Interviewer: The target is a HAD family phosphatase from Bacteroidota: MYRELYRPHLALIQGLGGFLRQADQSGVLMAIGSAATNFNIDFVLDNLDIRSYFNAIVGAEDVIESKPDPEVFLKGAGLLGVEPESCVVFEDVPKGAEAALNAGMSAIIVTTTHMEEEFANYPNVLFFISDYTDPRLAELF

The starting minibinder is: MAIVLPPSGSSPLMEILSILLKEAKDPEEKKEVYRAFQELFDLMAKMSPEEREEMRRILQEIADELKRSQ

Designer: All structures and binding outcomes here are computed, not measured.

Interviewer: The first candidate is I3L. Ile3, on the binder's strand, only grazes target residues around Ala31 and Val88. Is the binder predicted to attach better afterwards?

Designer: No, about as before. Leucine skims much the same surface, so exchanging these similar hydrophobic side chains probably adds little. The starting design remains the current lead.

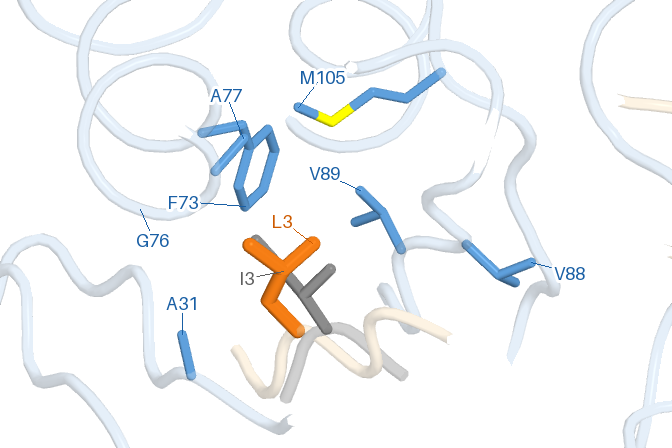
I3L near target Ala31 and Val88, with the old side chain gray, the new one orange and target residues blue. Only one of the repeated predictions is pictured each time, with dashes for its possible hydrogen bonds; the text counts only contacts that most of the models share.

Interviewer: Binder Ala2 lightly brushes the target's strands around Ile32 and Phe90. Does A2I leave predicted binding unchanged?

Designer: Yes, essentially. The larger isoleucine reaches target Phe73, but that contact apparently brings no net benefit, and alanine stays.

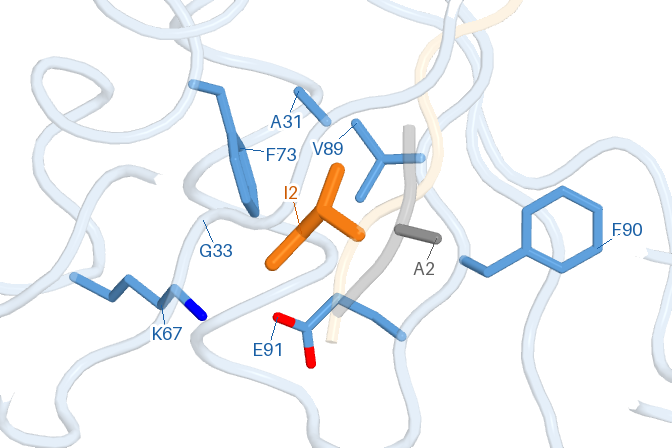
A2I beside target Phe73, Phe90 and Glu91.

Interviewer: Binder Val4 grazes target Leu29 and Cys87, while Leu21, in the binder's first helix, rests against target Glu85. Would one expect V4Y/L21H to bind less well than the current lead?

Designer: Yes, weaker binding is expected. Tyr4 lies against target Ala31, Phe73 and Leu80, among others, and hydrogen-bonds to the Phe73 backbone. His21 adds target Gly104, but binder Tyr34 loses target Leu126. Either substitution could be responsible.

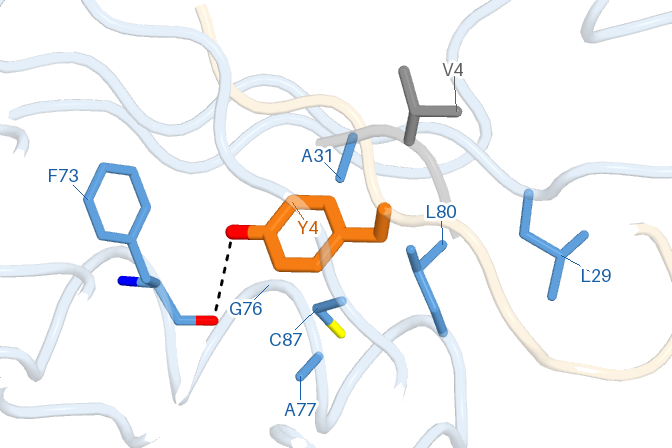
V4Y among target Ala31, Phe73, Leu80 and Cys87.

Interviewer: Binder loop residue Ser11 hydrogen-bonds to the backbone of target Glu139, and Arg56, in the binder's third helix, forms a salt bridge with that glutamate. Is S11T/R56Y predicted to bind less or more avidly?

Designer: About equally, so it isn't kept. Thr11 preserves the backbone bond, Tyr56 hydrogen-bonds to Glu139, and binder Arg52 takes over the salt bridge, which may compensate.

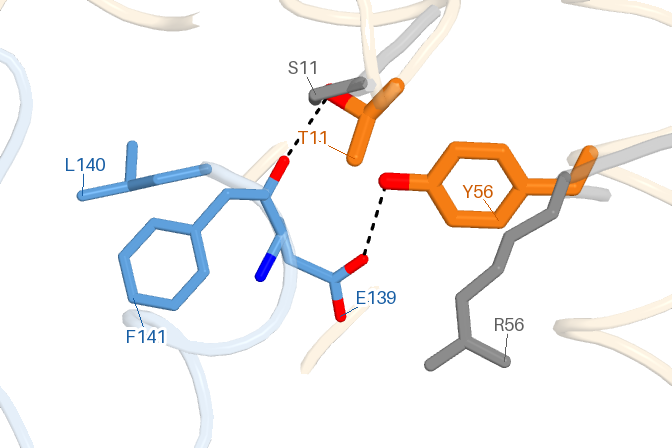
S11T/R56Y with target Glu139, Leu140 and Phe141.

Interviewer: Binder Met1 touches target Phe90, and Met44, in the binder's second helix, touches target Glu139. True or false: M1F/M44E changes predicted binding very little.

Designer: False; it deteriorates. Phe1 reaches target Leu16, Ile32 and Phe54, while Glu44 puts a negative charge beside Glu139, which loses contact with binder Phe41. Repulsion is a plausible cause, though the substitutions aren't separated.

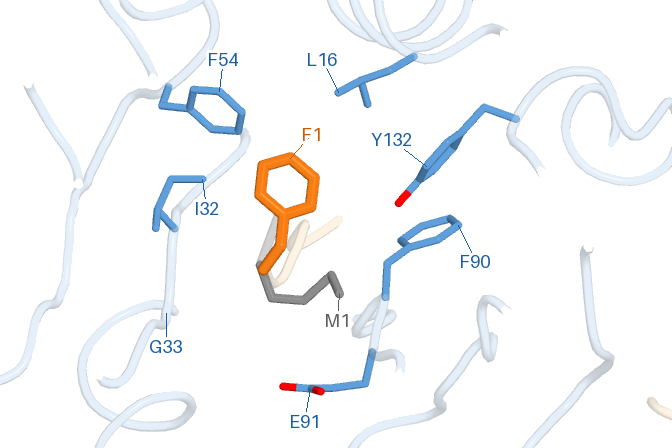
M1F near target Leu16, Ile32, Phe54 and Phe90.

Interviewer: Binder Leu5 sits loosely by target Leu29 and Cys87, and Ser18, in the first helix, hydrogen-bonds to target Ser86. After L5V/S18A, does the modelled binder attach better?

Designer: Yes, it is predicted to, and this becomes the current lead. Val5 forms a backbone hydrogen bond with target Leu29 and nestles against Val82, Ser86 and Cys87, while Ala18 touches target Glu85. Valine favors strands and alanine favors helices, so either may help.

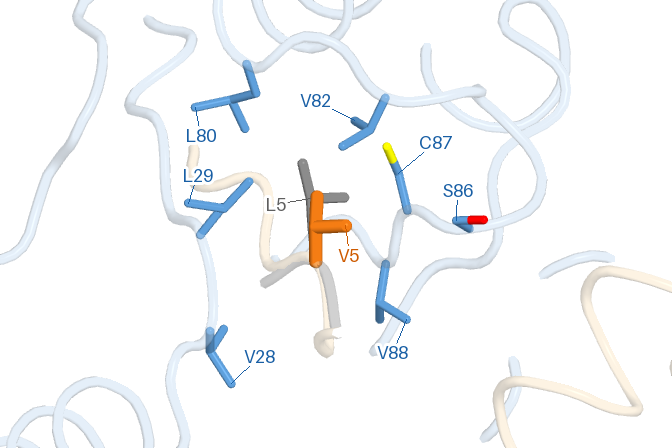
L5V beside target Leu29, Val82, Ser86 and Cys87.

Interviewer: Binder Ile3 now pairs its backbone with target Ala31 and touches Phe73, Gly76 and Cys87. In this setting, does I3L leave predicted binding unchanged?

Designer: Yes, roughly. Leucine keeps the pairing and trades target Phe73 for Ala77, Leu80 and Met105. The two shapes seem to serve equally, and isoleucine stays.

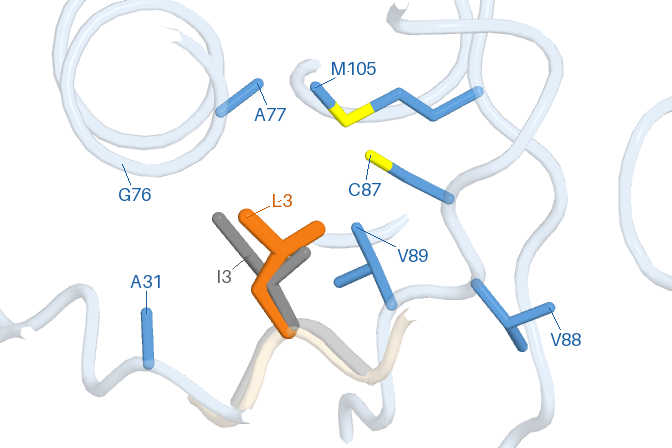
I3L among target Ala31, Ala77, Cys87 and Met105.

Interviewer: Tyr34, in the binder's second helix, covers target Ser106, Pro123, Asn124 and Leu126, while Ser11 bonds to target Glu139. Is weaker binding expected from S11T/Y34N?

Designer: Yes, far weaker in the prediction. Thr11 keeps its bond, but Asn34 retains only Pro123 from that patch. Since S11T is tolerated in an earlier pair, losing the broad aromatic ring is the likelier cause.

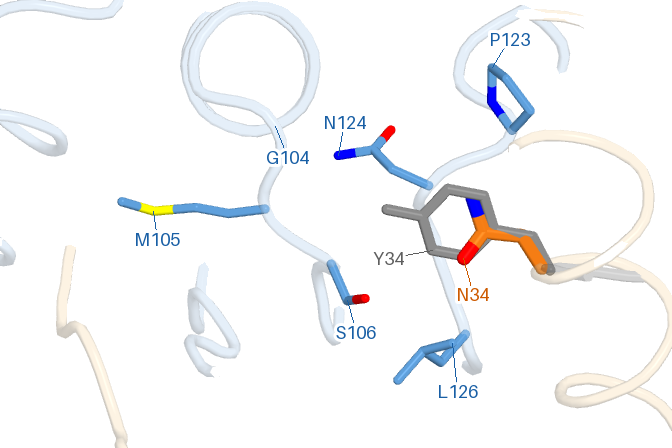
Y34N facing target Ser106, Pro123, Asn124 and Leu126.

Interviewer: Along the same helix, binder Phe41 lies against target Leu126, Phe127, Arg136 and Glu139. Is F41Q computed to bind less or more avidly than the current lead?

Designer: Much less avidly, by prediction. Glutamine only skims Leu126 and Phe127, and binder Gln38 loses its hydrogen bond to target Pro123. A polar amide is probably a poor replacement for a ring on this partly hydrophobic surface.

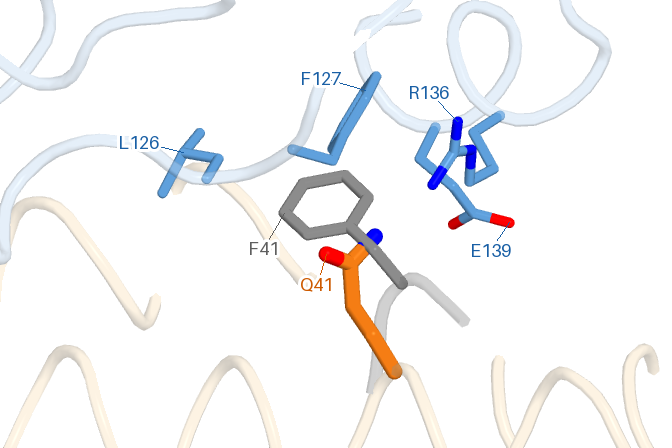
F41Q with target Leu126, Phe127, Arg136 and Glu139.

Interviewer: Leu17, in the binder's first helix, also touches target Leu126. True or false: L17F makes little difference.

Designer: False; modelled binding weakens. Phe17 keeps Leu126 and adds target Ser106, but binder Tyr34 loses Leu126 and binder Ser11 loses target Leu140. The bulkier ring may crowd the patch that Tyr34 occupies.

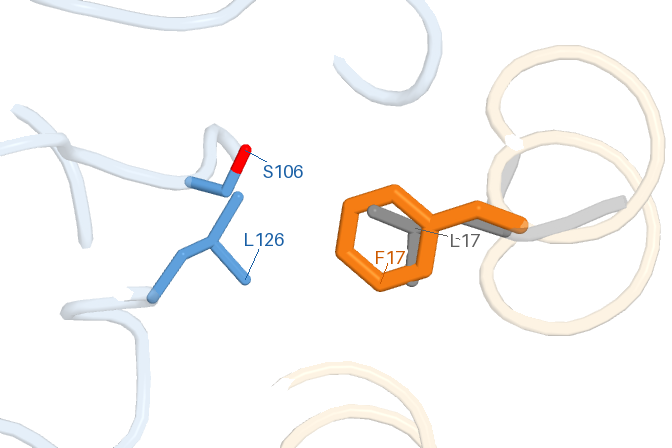
L17F beside target Ser106 and Leu126.

Interviewer: Pro6, at the end of the binder's strand, rests on target Leu140. Is the binder expected to attach better after P6K?

Designer: Yes, predicted attachment improves, making this the current lead. Lys6 pairs its backbone with target Leu29 and touches Val82 and Ser86. The strand's pairing shifts by one residue, so binder Ala2, Ile3 and Val4 now bond to target Gly33, Phe90 and Ala31, respectively. Proline lacks a backbone amide hydrogen, and supplying one may matter more than lysine's charge.

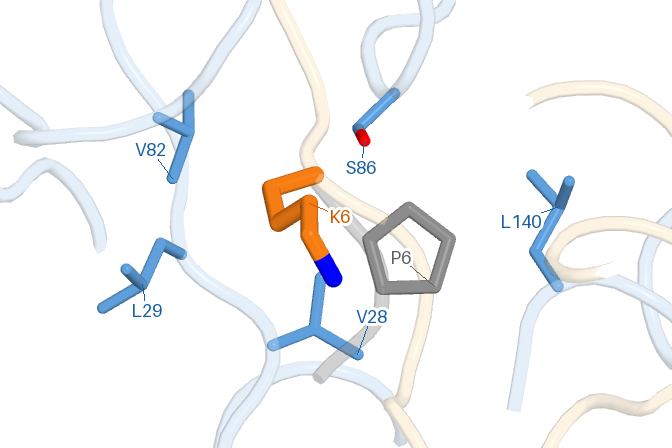
P6K near target Leu29, Val82, Ser86 and Leu140.

Interviewer: Binder Gln38 hydrogen-bonds to the backbones of target Pro123 and Val125, a helical turn from where Phe41 meets target Leu126 and Phe127. Does Q38R/F41Y leave predicted binding unchanged?

Designer: No, computed binding drops sharply. Arg38 loses the Val125 bond, and Tyr41 loses target Leu126 and Arg136. The added hydroxyl may fit poorly, but this pair alone cannot assign blame.

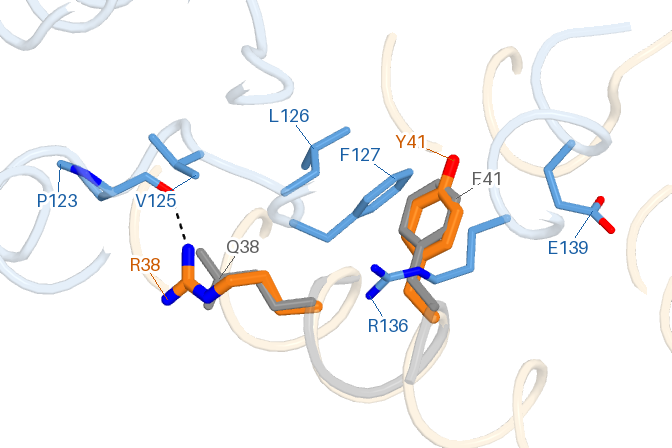
Q38R/F41Y with target Pro123, Val125, Leu126 and Phe127.

Interviewer: Binder Ile3 now touches target Met30 and Phe54, and Gln38 has those same backbone bonds. Would one expect I3L/Q38R to bind less well?

Designer: No, comparable binding is expected, and the current lead stands. Leu3 touches target Phe54 and Phe90 with its backbone pairing intact, while Arg38 still bonds to target Pro123. Arginine seems tolerable, which points toward F41Y as the previous candidate's problem.

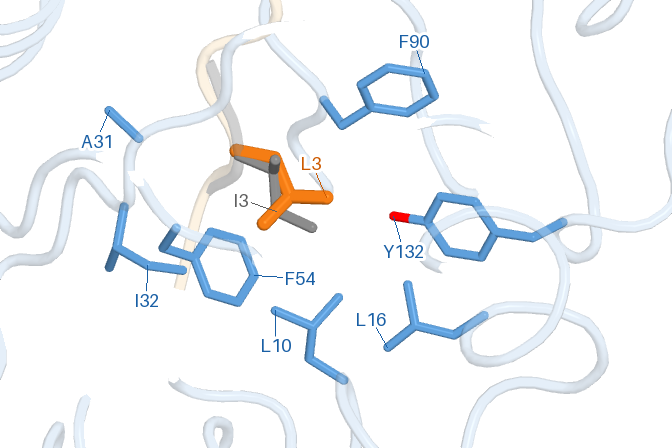
I3L near target Ile32, Phe54 and Phe90.

Interviewer: Binder Lys6 touches target Val82 and Ser86, and Ser11 holds the backbone of target Glu139. Is K6I/S11Y modelled as less or more avid?

Designer: Far less avid, the prediction says. Ile6 stays paired with target Leu29, but Tyr11 bonds to target Ser26 instead of Glu139, and binder Pro7 and Ser8 lose contacts with target Leu140. The large tyrosine may displace the loop, although isoleucine could contribute.

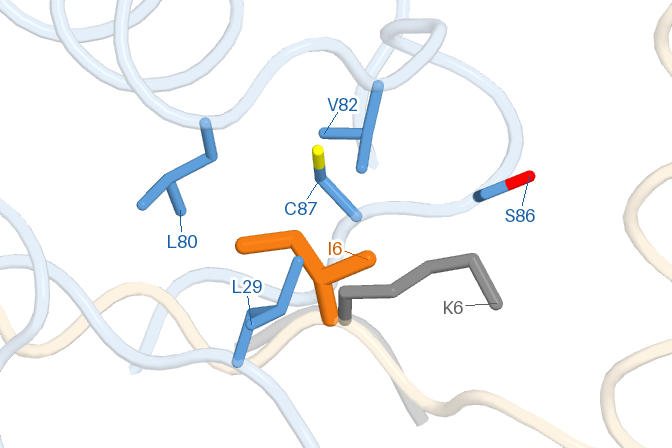
K6I among target Leu29, Leu80, Val82 and Cys87.

Interviewer: Binder Val4 sits against target Phe73 and Cys87, and Phe41 against the target's Leu126 patch. True or false: V4T/F41M changes computed binding very little.

Designer: False; predicted binding declines. Thr4 keeps its backbone pairing but loses Phe73. Met41 loses Leu126, and binder Asp42 loses its salt bridge to target Arg136. Poorer hydrophobic packing at either position could explain it.

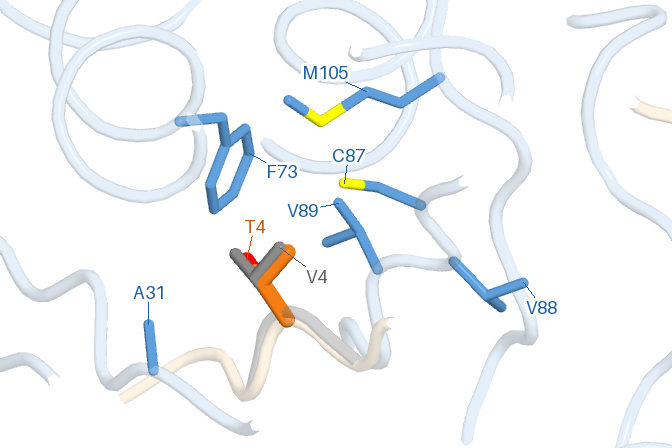
V4T beside target Ala31, Phe73 and Cys87.

Interviewer: Lys30, in the binder's second helix, has no lasting contact with the target. Does K30R improve predicted attachment?

Designer: No, it is about as before, so lysine stays. Arg30 gains a salt bridge with target Glu85, but competition from water may make that pairing worth little.

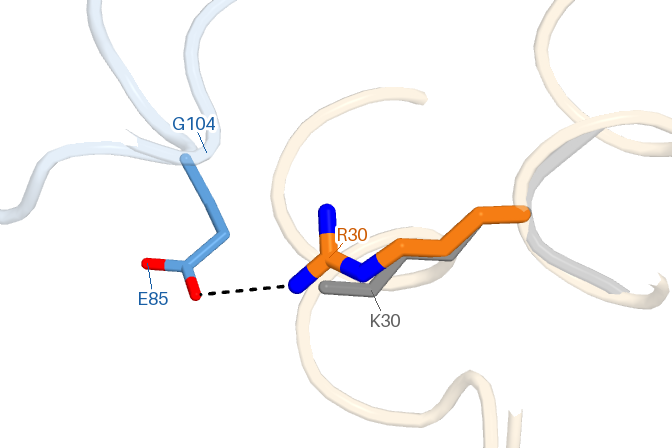
K30R near target Glu85 and Gly104.

Interviewer: Arg52, in the binder's third helix, just brushes target Glu139. Does R52Q leave modelled binding unchanged?

Designer: Yes, effectively, and it isn't carried forward. Gln52 makes no persistent contact. The charge is probably dispensable because binder Arg56 already pairs with Glu139.

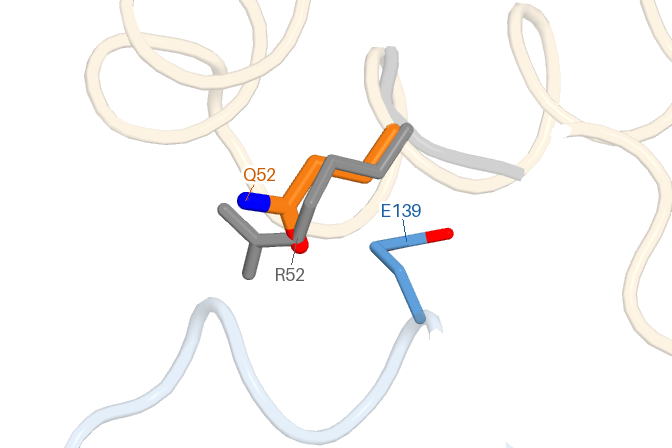
R52Q near target Glu139.

Interviewer: Pro7, in the loop after the binder's strand, lies against target Val88 and Leu140. Is P7Y expected to bind less well than the current lead?

Designer: Yes, weaker binding is predicted. Tyr7 only grazes target Val28 and Ser86, while binder Ser8 loses its backbone bond to Leu140 and its contact with target Phe141. Proline's compact, rigid ring probably positions this loop.

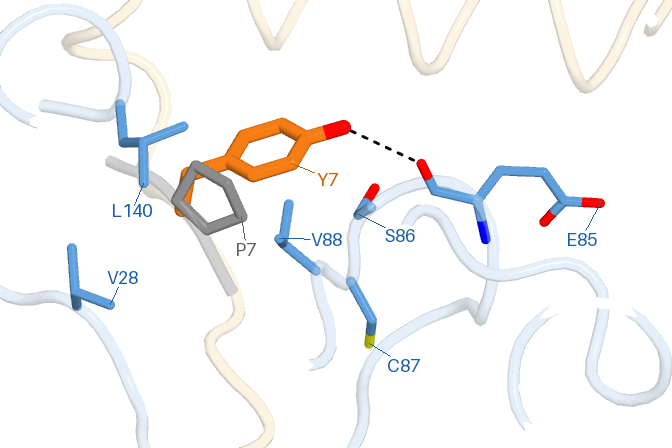
P7Y with target Val28, Ser86, Val88 and Leu140.

Interviewer: Binder Ala2 pairs with target Gly33 and touches Phe73 and Glu91, while binder Lys30 has no stable partner. Is A2S/K30R predicted to be less or more avid?

Designer: About equally avid, as modelled, so neither substitution is kept. Ser2 adds hydrogen bonds to target Gly33, Lys67 and Glu91, and Arg30 bonds to the backbone of target Gly104. These may merely replace bonds to water.

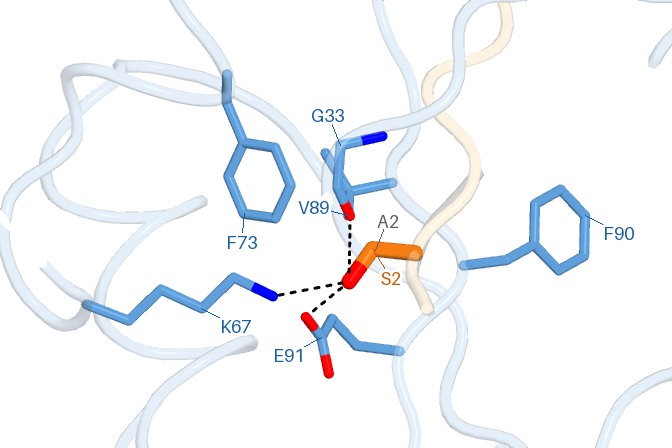
A2S among target Gly33, Lys67, Phe73 and Glu91.

Interviewer: Which design comes out best overall?

Designer: The one carrying L5V/P6K/S18A, which is predicted to bind better than the start and has a confidently modelled interface: MAIVVKPSGSSPLMEILAILLKEAKDPEEKKEVYRAFQELFDLMAKMSPEEREEMRRILQEIADELKRSQ

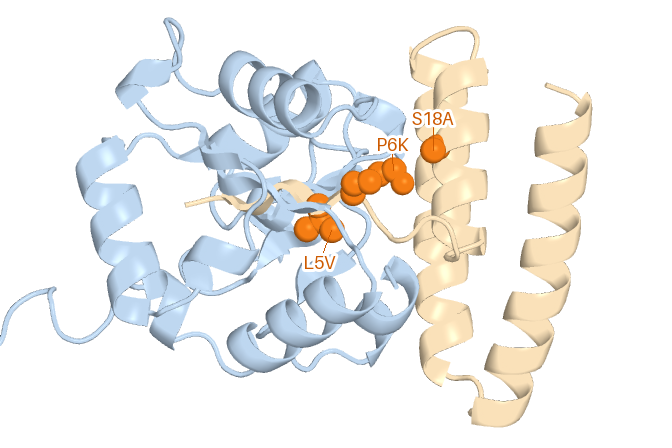
The final complex, with the target pale blue, the binder pale orange and the L5V/P6K/S18A side chains as orange spheres.

Interviewer: What does this target want from a binder?

Designer: The predictions favor a binder strand, positions 2 to 6, whose backbone pairs with the target's strands around Ala31 and Phe90. It suits hydrophobic side chains at positions 3 to 5 and a residue at 6 that can donate a backbone hydrogen bond, followed by Pro7 and a small hydroxyl-bearing residue at 11 in the loop.

On the binder's helices, they favor Phe41 most clearly, with Leu17 and probably the aromatic Tyr34, gathered around target Pro123 to Phe127. Binder Asp42 and Arg56 supply opposite charges to target Arg136 and Glu139.

They disfavor a polar replacement for Phe41, bulky rings at binder positions 7 and 17, and, less certainly, a ring at 11 or an acid at 44. Extra hydrogen bonds or salt bridges from positions 2 and 30 bring no predicted gain.